Side-chain swaps in a minibinder against OsmC

The binder covers a largely helical surface of the osmotically inducible protein OsmC from Sphingobacteriaceae. On this surface, methionine, proline and valine side chains lie among polar groups, several lysines and an arginine.

Target sequence: MDEIKITIGKEKYRTEVHINQHNLIADEPVEVGGTDLGPKPTSILLSALGTCKAMTMRMYADQKQWPLDAVEIILSSEVVKSTQQQTTYIRCTVKLFGDLDEVQKERIFKVGDKCPVQKILSNPVIIESNMLQ

Starting binder, 68 residues: GITAEEFLALSDEEKIEYIRQYYSDGDDEGVEQLFEDLYNTTNDDHTKWRFMVFFMDSFDKLKDELNQ

Predicted complex (target, then binder):
């Protein structure tokens, strides 16, 4: 099981992210008072989805022994509000590189929709928070 | 029913035959429900990932056989 530890001190908003032996820096843009030393949280969320999709496509193409050379994915999101709910639309544009026919491309593209992170984001999520004294 | 791990242990032919039991011509609903049922038999992310890839590969092969 991964150990994930997030720490932020008094500096706005350089945030240390420790995931096992891996270290990342998150921040906010200067325009909103950050120091732009790393990506903002919402961009990291979209990156988790994009990397999960790309890895899924890679694994599937390798299982099929299809010549997938590379995957590029561009992600964006939009929040739409109504009186009863807030809906976030995440849009993914996928480009596949390789000697692939149209059937192979369509199958690789569709398998990306079954990646575990997309399953998490498209189902209800319960978040429980506790404070240590 | 079987687990995602038990499905993964099946041969390629056995995977296809297992999915066939749930397929109705022109209707993927039974196979989609099978996918969800097996997917939820494990909490391990790596197993979920492998299961999904191999399940989809086998379902593709089943559909290819039926369209010949």
């Amino acid at each position: 099981m991964d150990e994930i530890k997030i720490t932020i001190g008094k500096e706005k908003y350089r945030t240390e992210v420790h995931i096992n032996q891996h270290n990342l820096i998150a921040d906010e843009p200067v325009e909103v008072g950050g120091t732009d030393l790393g990506p903002k949280p919402t961009s990291i969320l979209l990156s988790a989805l994009g990397t999960c999709k790309a890895m899924t496509m890679r694994m599937y193409a390798d299982q099929k022994q299809w010549p997938l050379d590379a995957v590029e994915i561009i992600l964006s999101s939009e929040v739409v509000k109504s009186t009863q709910q807030q809906t976030t639309y995440i849009r993914c544009t996928v480009k596949l590189f390789g000697d692939l026919d149209e059937v192979q491309k369509e199958r690789i593209f569709k398998v990306g929709d079954k990646c575990p992170v997309q399953k998490i984001l498209s189902n209800p999520v319960i978040i429980e928070s506790n404070m240590l004294q | 029913g079987i687990t995602a791990e038990e499905f993964l242990a099946l041969s390629d032919e056995e995977k296809i035959e297992y999915i066939r039991q749930y397929y109705s011509d022109g209707d993927d609903e039974g196979v989609e429900q099978l996918f969800e049922d097996l997917y939820n038999t494990t909490n391990d992310d790596h197993t979920k990932w492998r299961f999904m890839v191999f399940f989809m590969d086998s379902f593709d092969k089943l559909k290819d056989e039926l369209n010949q």

Binder helix 4 supplies most of the contacts, while helix 3 reaches target K119. Every structure and outcome here comes from computation, and none from measurement. Each step makes one swap in the template, meaning the best design so far, and only a swap that improves on it is carried forward.

1. Binder E36, on helix 3, forms a salt bridge with target K119. Following E36->K, the complex shows impaired predicted binding, and the template stays. The variant cannot be placed reliably on the target, so its contacts are unknown. The likely cause is that an attractive pair becomes two positive charges.

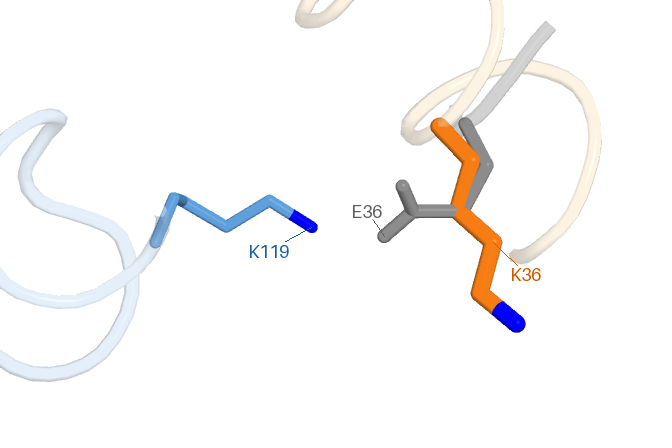
E36->K near target K119, with the variant laid onto the template's pose, the old side chain gray, the new one orange and the target residue blue. In every panel, a dashed line is a polar contact in that particular model; the description keeps to bonds found in a majority of the models.

2. Binder W49, on helix 4, lies against target M55, T56, M59 and P116 and hydrogen bonds to T56. After W49->Q, the binder shows a predicted gain in affinity and becomes the template. Glutamine gives up M55 but keeps the hydrogen bond and the contacts with M59 and P116. The site may accommodate a slim polar group more comfortably than a bulky ring.

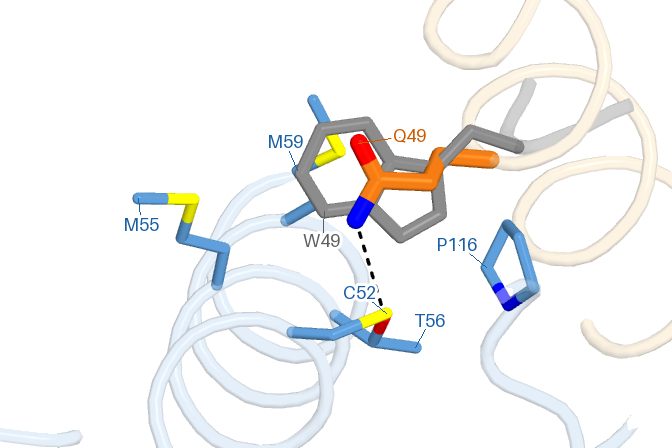
W49->Q among target C52, M55, T56, M59 and P116.

3. Binder D57 rests against target Q63 and K64, with a hydrogen bond to the first and a salt bridge to the second. The swap here is D57->E, and predicted binding worsens, so D57 stays. No dependable bound arrangement emerges. Since glutamate keeps the charge and adds a methylene, the reach of the side chain probably matters.

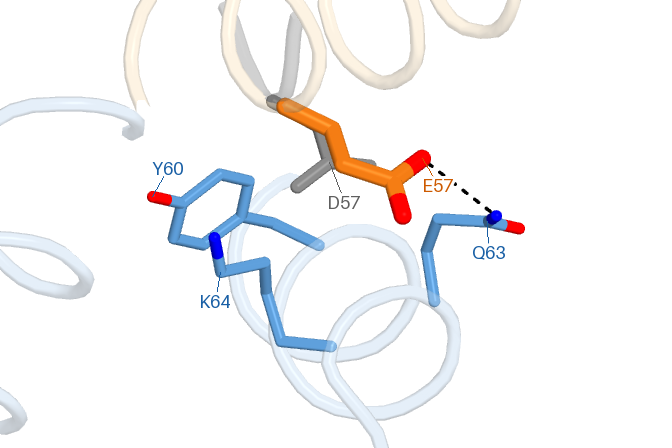
D57->E beside target Y60, Q63 and K64.

4. Binder D57, with the same links to target Q63 and K64, now becomes leucine. Following D57->L, the complex is predicted to be less stable, and the swap is dropped. Its placement is again uncertain. Leucine is close to aspartate in shape but can make neither polar bond, so the two swaps suggest a need for both short reach and polar chemistry.

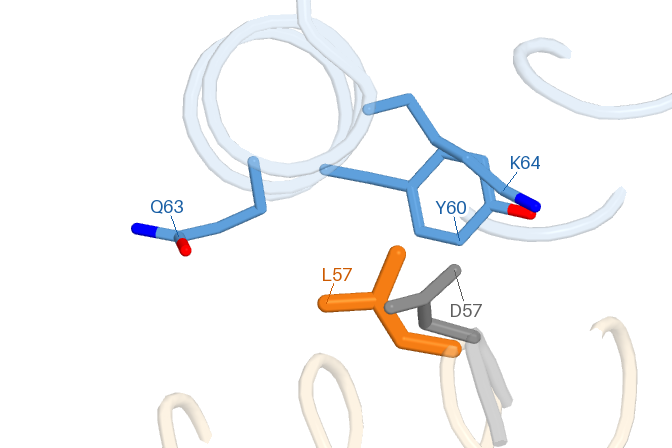
D57->L beside target Y60, Q63 and K64.

5. Binder D64 forms a salt bridge with target R107. The D64->Y variant is expected to engage the target about as strongly as the template, which is retained. Tyrosine finds no lasting partner, but binder D60 picks up a salt bridge to R107, which may make up for the lost one.

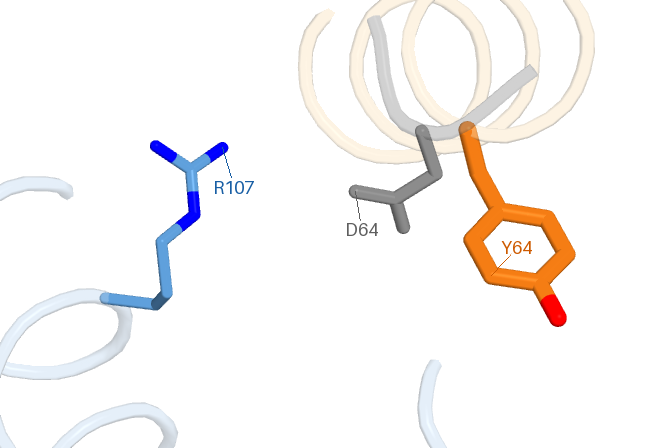
D64->Y with target R107.

6. Binder D45, early in helix 4, only grazes target P116. Following D45->Y, the complex shows improved binding in the model, and Y45 joins Q49 in the template. The tyrosine settles against target C52 and P116. An aromatic ring plausibly covers this nonpolar patch better than a short, charged side chain that prefers water.

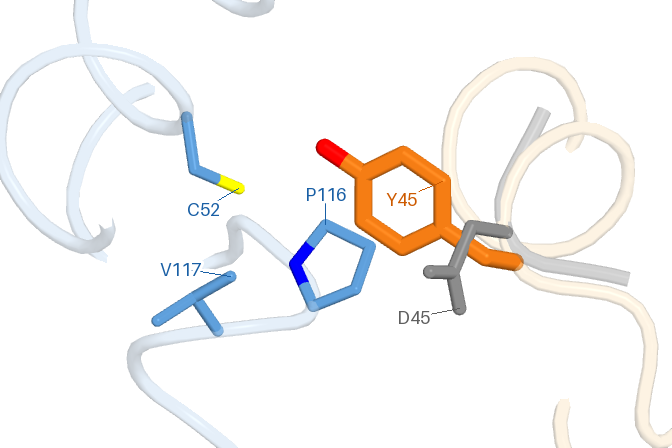
D45->Y near target C52, P116 and V117.

7. Binder Q49 hydrogen bonds to target T56 and touches M59 and P116. After Q49->W, the binder shows a predicted loss in affinity, so Q49 stays. Tryptophan keeps the hydrogen bond and reaches target M55, while binder F35 meets target K114 and binder D60 bridges to target R107. However, binder Y45 loses target C52. The two rings may compete for room, although glutamine is also preferred without Y45, as in step 2.

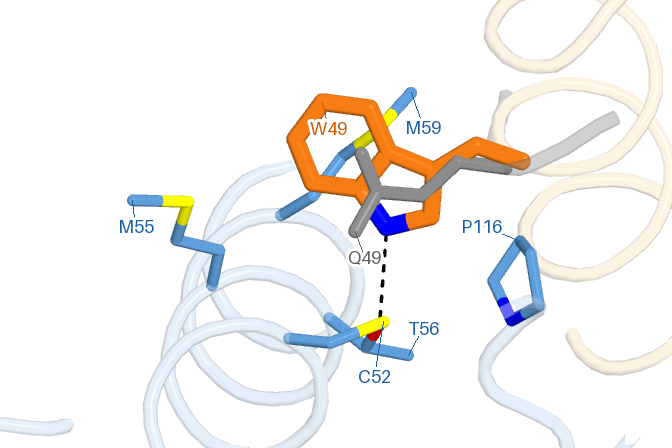
Q49->W among target C52, M55, T56, M59 and P116.

8. Binder D60 hydrogen bonds to target Y60, forms a salt bridge with K64 and touches R107. With D60->F, predicted binding holds, and the template is unchanged. The ring lies against target Y60, R107 and K110. Binder D57 trades target Q63 for Y60, binder F35 gains target K114, and binder K61 comes near the like charge of target K64. New packing may roughly offset the lost polar bonds.

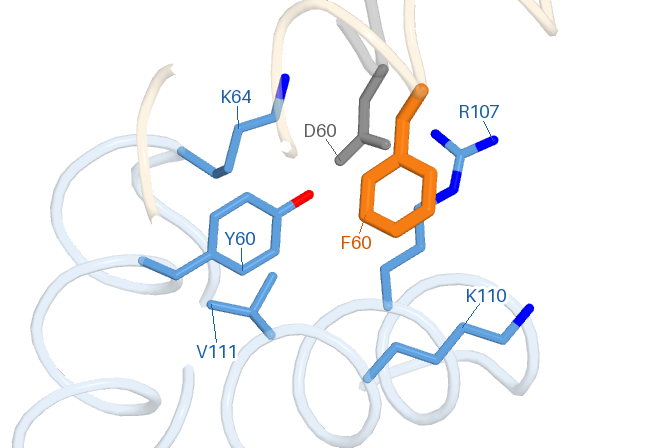
D60->F with target Y60, K64, R107, K110 and V111.

9. Binder D60, still in contact with target Y60, K64 and R107, next becomes lysine. Following D60->K, the modelled complex is far less stable, and the swap is discarded. Lysine holds no steady contact, and the interface shifts: binder D57 loses target Q63, binder M52 leaves target T56 and gains P116 and K119, and binder V53 meets target V111. Repulsion from target K64 and R107 is the likely trigger.

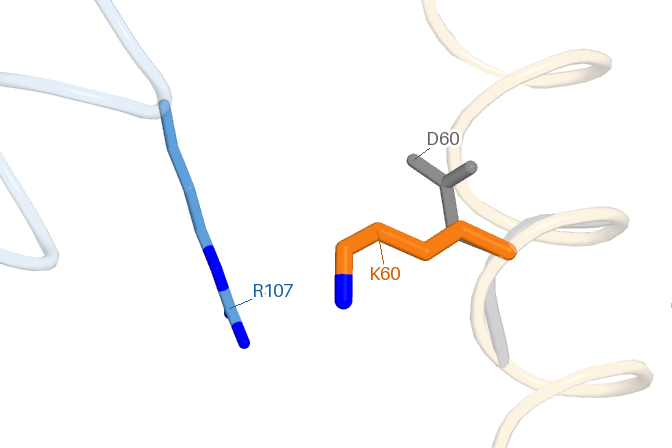
D60->K near target R107, with the old binder laid onto the new pose.

10. Binder R50 makes only glancing contact with target M59. The R50->E variant is predicted to engage the target about as strongly as the template, so R50 remains. Glutamate is just as marginal against M59. Charge reversal probably matters little here because neither side chain has a charged partner on the target.

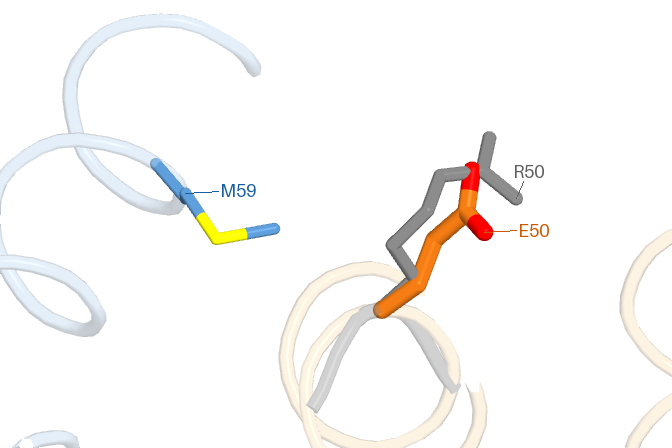
R50->E with target M59.

11. Binder M52 lies against target T56, V111 and K114. Following M52->V, the complex shows greatly improved predicted binding, and V52 enters the template. Valine itself keeps only K114, but binder F35, K48 and V53 gain contacts with target K114, P116 and Q63, respectively. A compact side chain may let the binder seat more closely, with the benefit appearing at other positions.

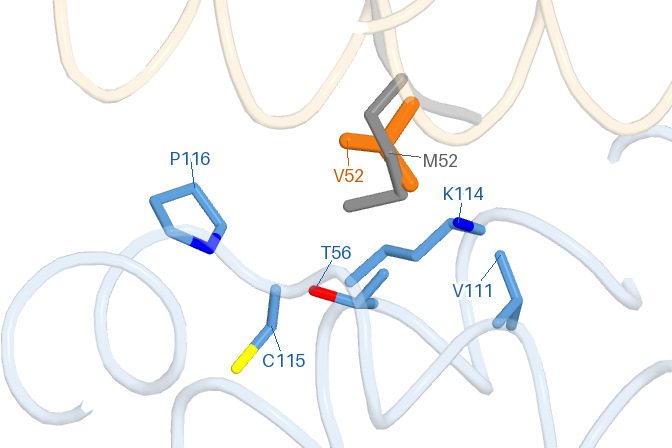
M52->V among target T56, V111, K114, C115 and P116.

12. Binder V52 rests on target K114. After V52->Q, the binder shows a loss in computed affinity, and valine is kept. Glutamine still touches K114 and adds hydrogen bonds to the backbone of target V111, K114 and C115. These apparently fail to repay the cost of fitting in a longer side chain and stripping water from its amide.

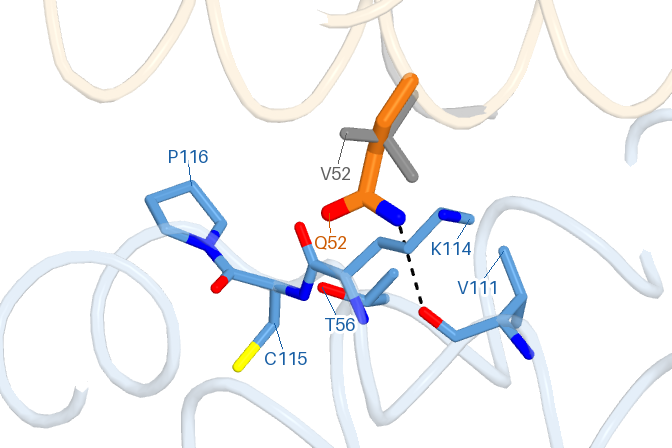
V52->Q among target T56, V111, K114, C115 and P116.

13. With V52 in the template, binder Q49 still bonds to target T56 and touches M59 and P116. The swap is once more Q49->W: predicted binding worsens, and Q49 stays. Tryptophan adds target M55 and preserves the hydrogen bond, but binder Y45 loses target C52 and binder K48 loses target P116. Its bulk seems to keep these neighbors from settling.

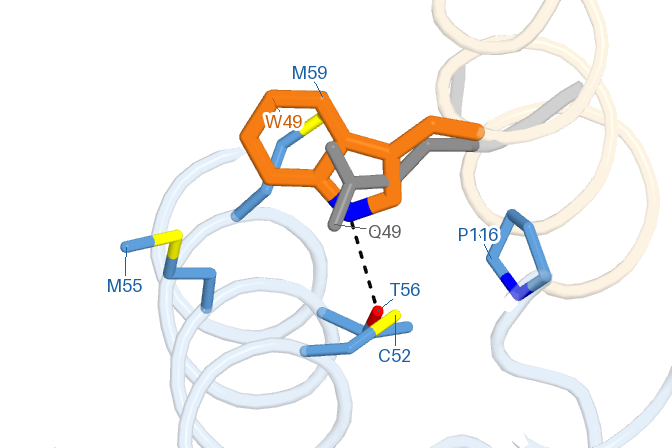
Q49->W in the V52 template, with target C52, M55, T56, M59 and P116.

14. Binder K61 just brushes target K64. Following K61->L, the complex is predicted to be about equally stable, and the template stands. Leucine also scarcely reaches K64, and binder D60 loses its salt bridge to that lysine. Position 61 appears peripheral, and the bridge appears dispensable, in line with step 8.

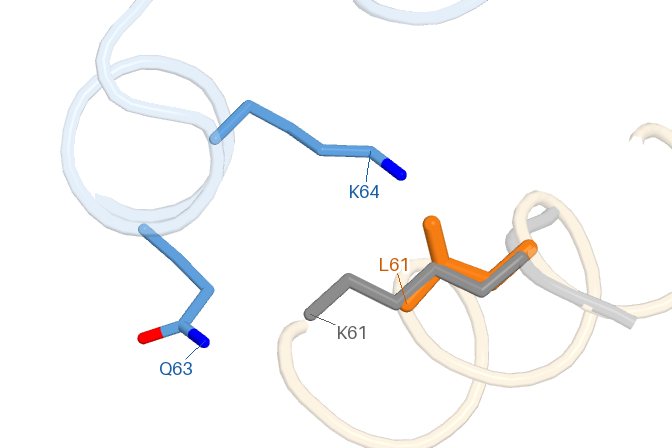
K61->L beside target Q63 and K64.

15. Binder Y39, on helix 3, leans on target K119. In the model, the Y39->Q variant engages the target about as strongly as the template, which keeps Y39. Glutamine lies against the same lysine, suggesting that this contact does not require an aromatic ring.

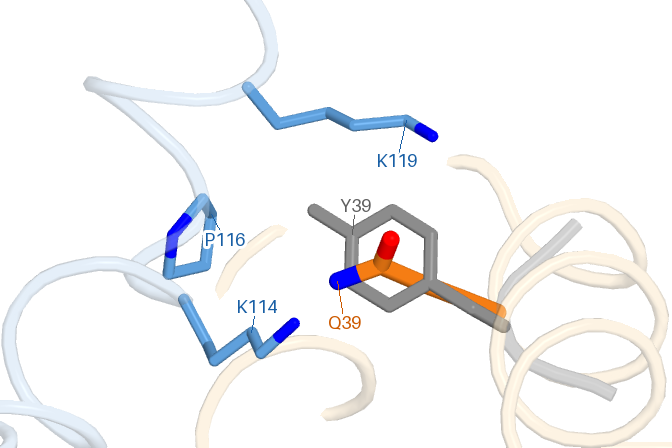
Y39->Q near target K114, P116 and K119.

16. Binder Q49, bonded to target T56 and touching M59 and P116, now becomes phenylalanine. Following Q49->F, the complex shows impaired binding in the prediction, and the template stays. The ring contacts target M55, T56, M59 and P116 but cannot make the hydrogen bond. Binder Y45 and K48 again lose target C52 and P116, respectively. Since tryptophan keeps the bond and also falls behind, bulk is the likelier shared cause.

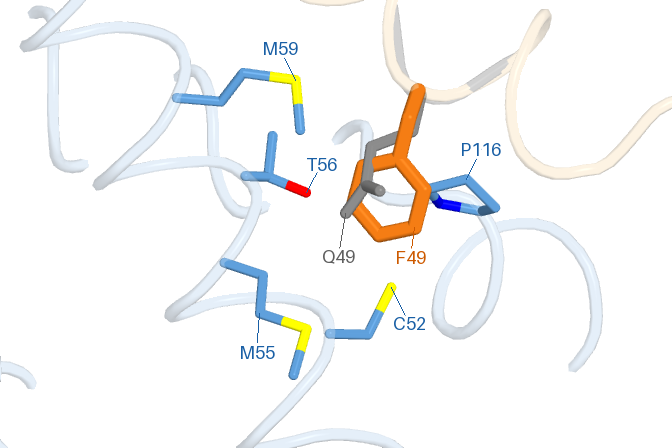
Q49->F among target C52, M55, T56, M59 and P116.

17. In this template, binder D60 hydrogen bonds to target Y60 and forms salt bridges with both K64 and R107. After D60->G, the binder shows approximate parity in predicted affinity, and D60 is retained. Glycine hardly reaches target R107, while binder M56 gains contact with target Y60. The aspartate's bonds may be worth little overall, as is common where water competes for charged groups.

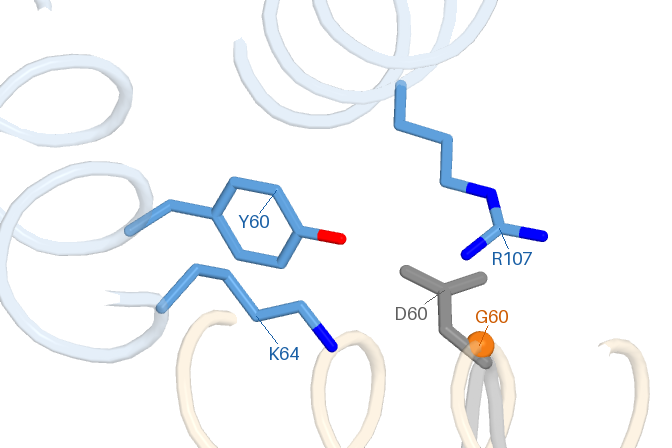
D60->G with target Y60, K64 and R107.

18. Binder F35, on helix 3, lies against target K114. With F35->H, modelled binding holds, and the template is unchanged. Histidine makes no persistent target contact. Binder M56 gains target Y60 and K110, while binder V53 loses target Q63. Either the F35 contact is minor or these adjustments compensate for it.

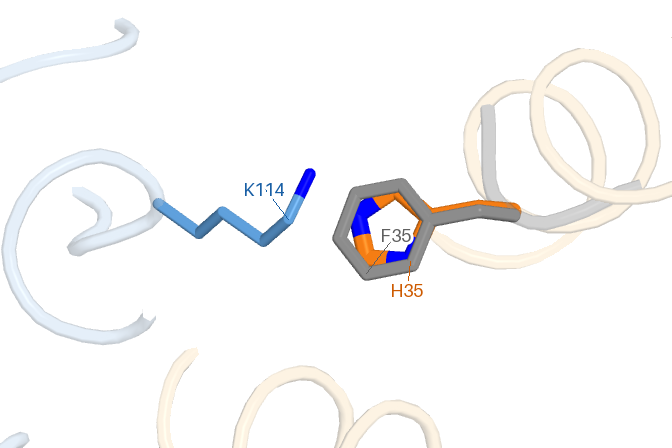
F35->H with target K114.

The best design overall is the template from step 11, which carries D45->Y, W49->Q and M52->V. Its predicted binding is far better than that of the start, and its interface is modelled with confidence.

Final binder: GITAEEFLALSDEEKIEYIRQYYSDGDDEGVEQLFEDLYNTTNDYHTKQRFVVFFMDSFDKLKDELNQ

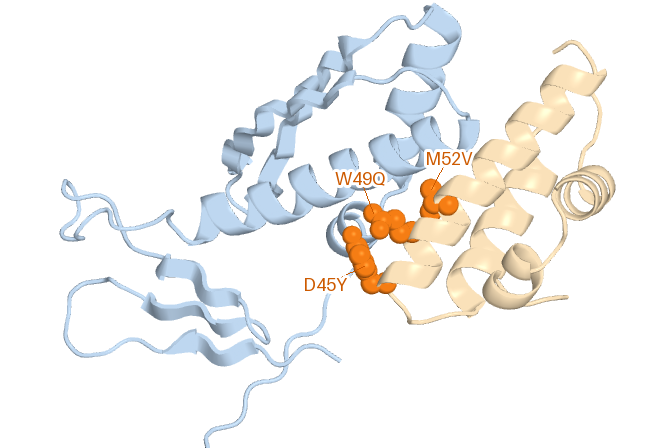
The whole final complex, with the target pale blue, the binder pale orange and the side chains that differ from the start as orange spheres.

Against this target, the predictions favor an interface carried by binder helix 4, with modest side chains at its center. They prefer glutamine at binder position 49, bonded to target T56, and compact valine at 52, against target K114. A large ring pays off at binder position 45, where tyrosine covers target C52 and P116. Binder V53, F54 and M56 add nonpolar contacts, although no swap tests them.

Among the charges, the predictions favor binder E36 opposite target K119 and the short aspartate at binder position 57 opposite target Q63 and K64. Binder positions 35, 39, 50, 61 and 64 each tolerate the one alternative tried, and position 60 accepts phenylalanine or glycine. On the binder, the predictions argue for avoiding lysine at 36 and especially at 60, glutamate or leucine at 57, aromatic rings at 49, and the longer methionine or glutamine at 52, even where the larger side chain makes more contacts of its own.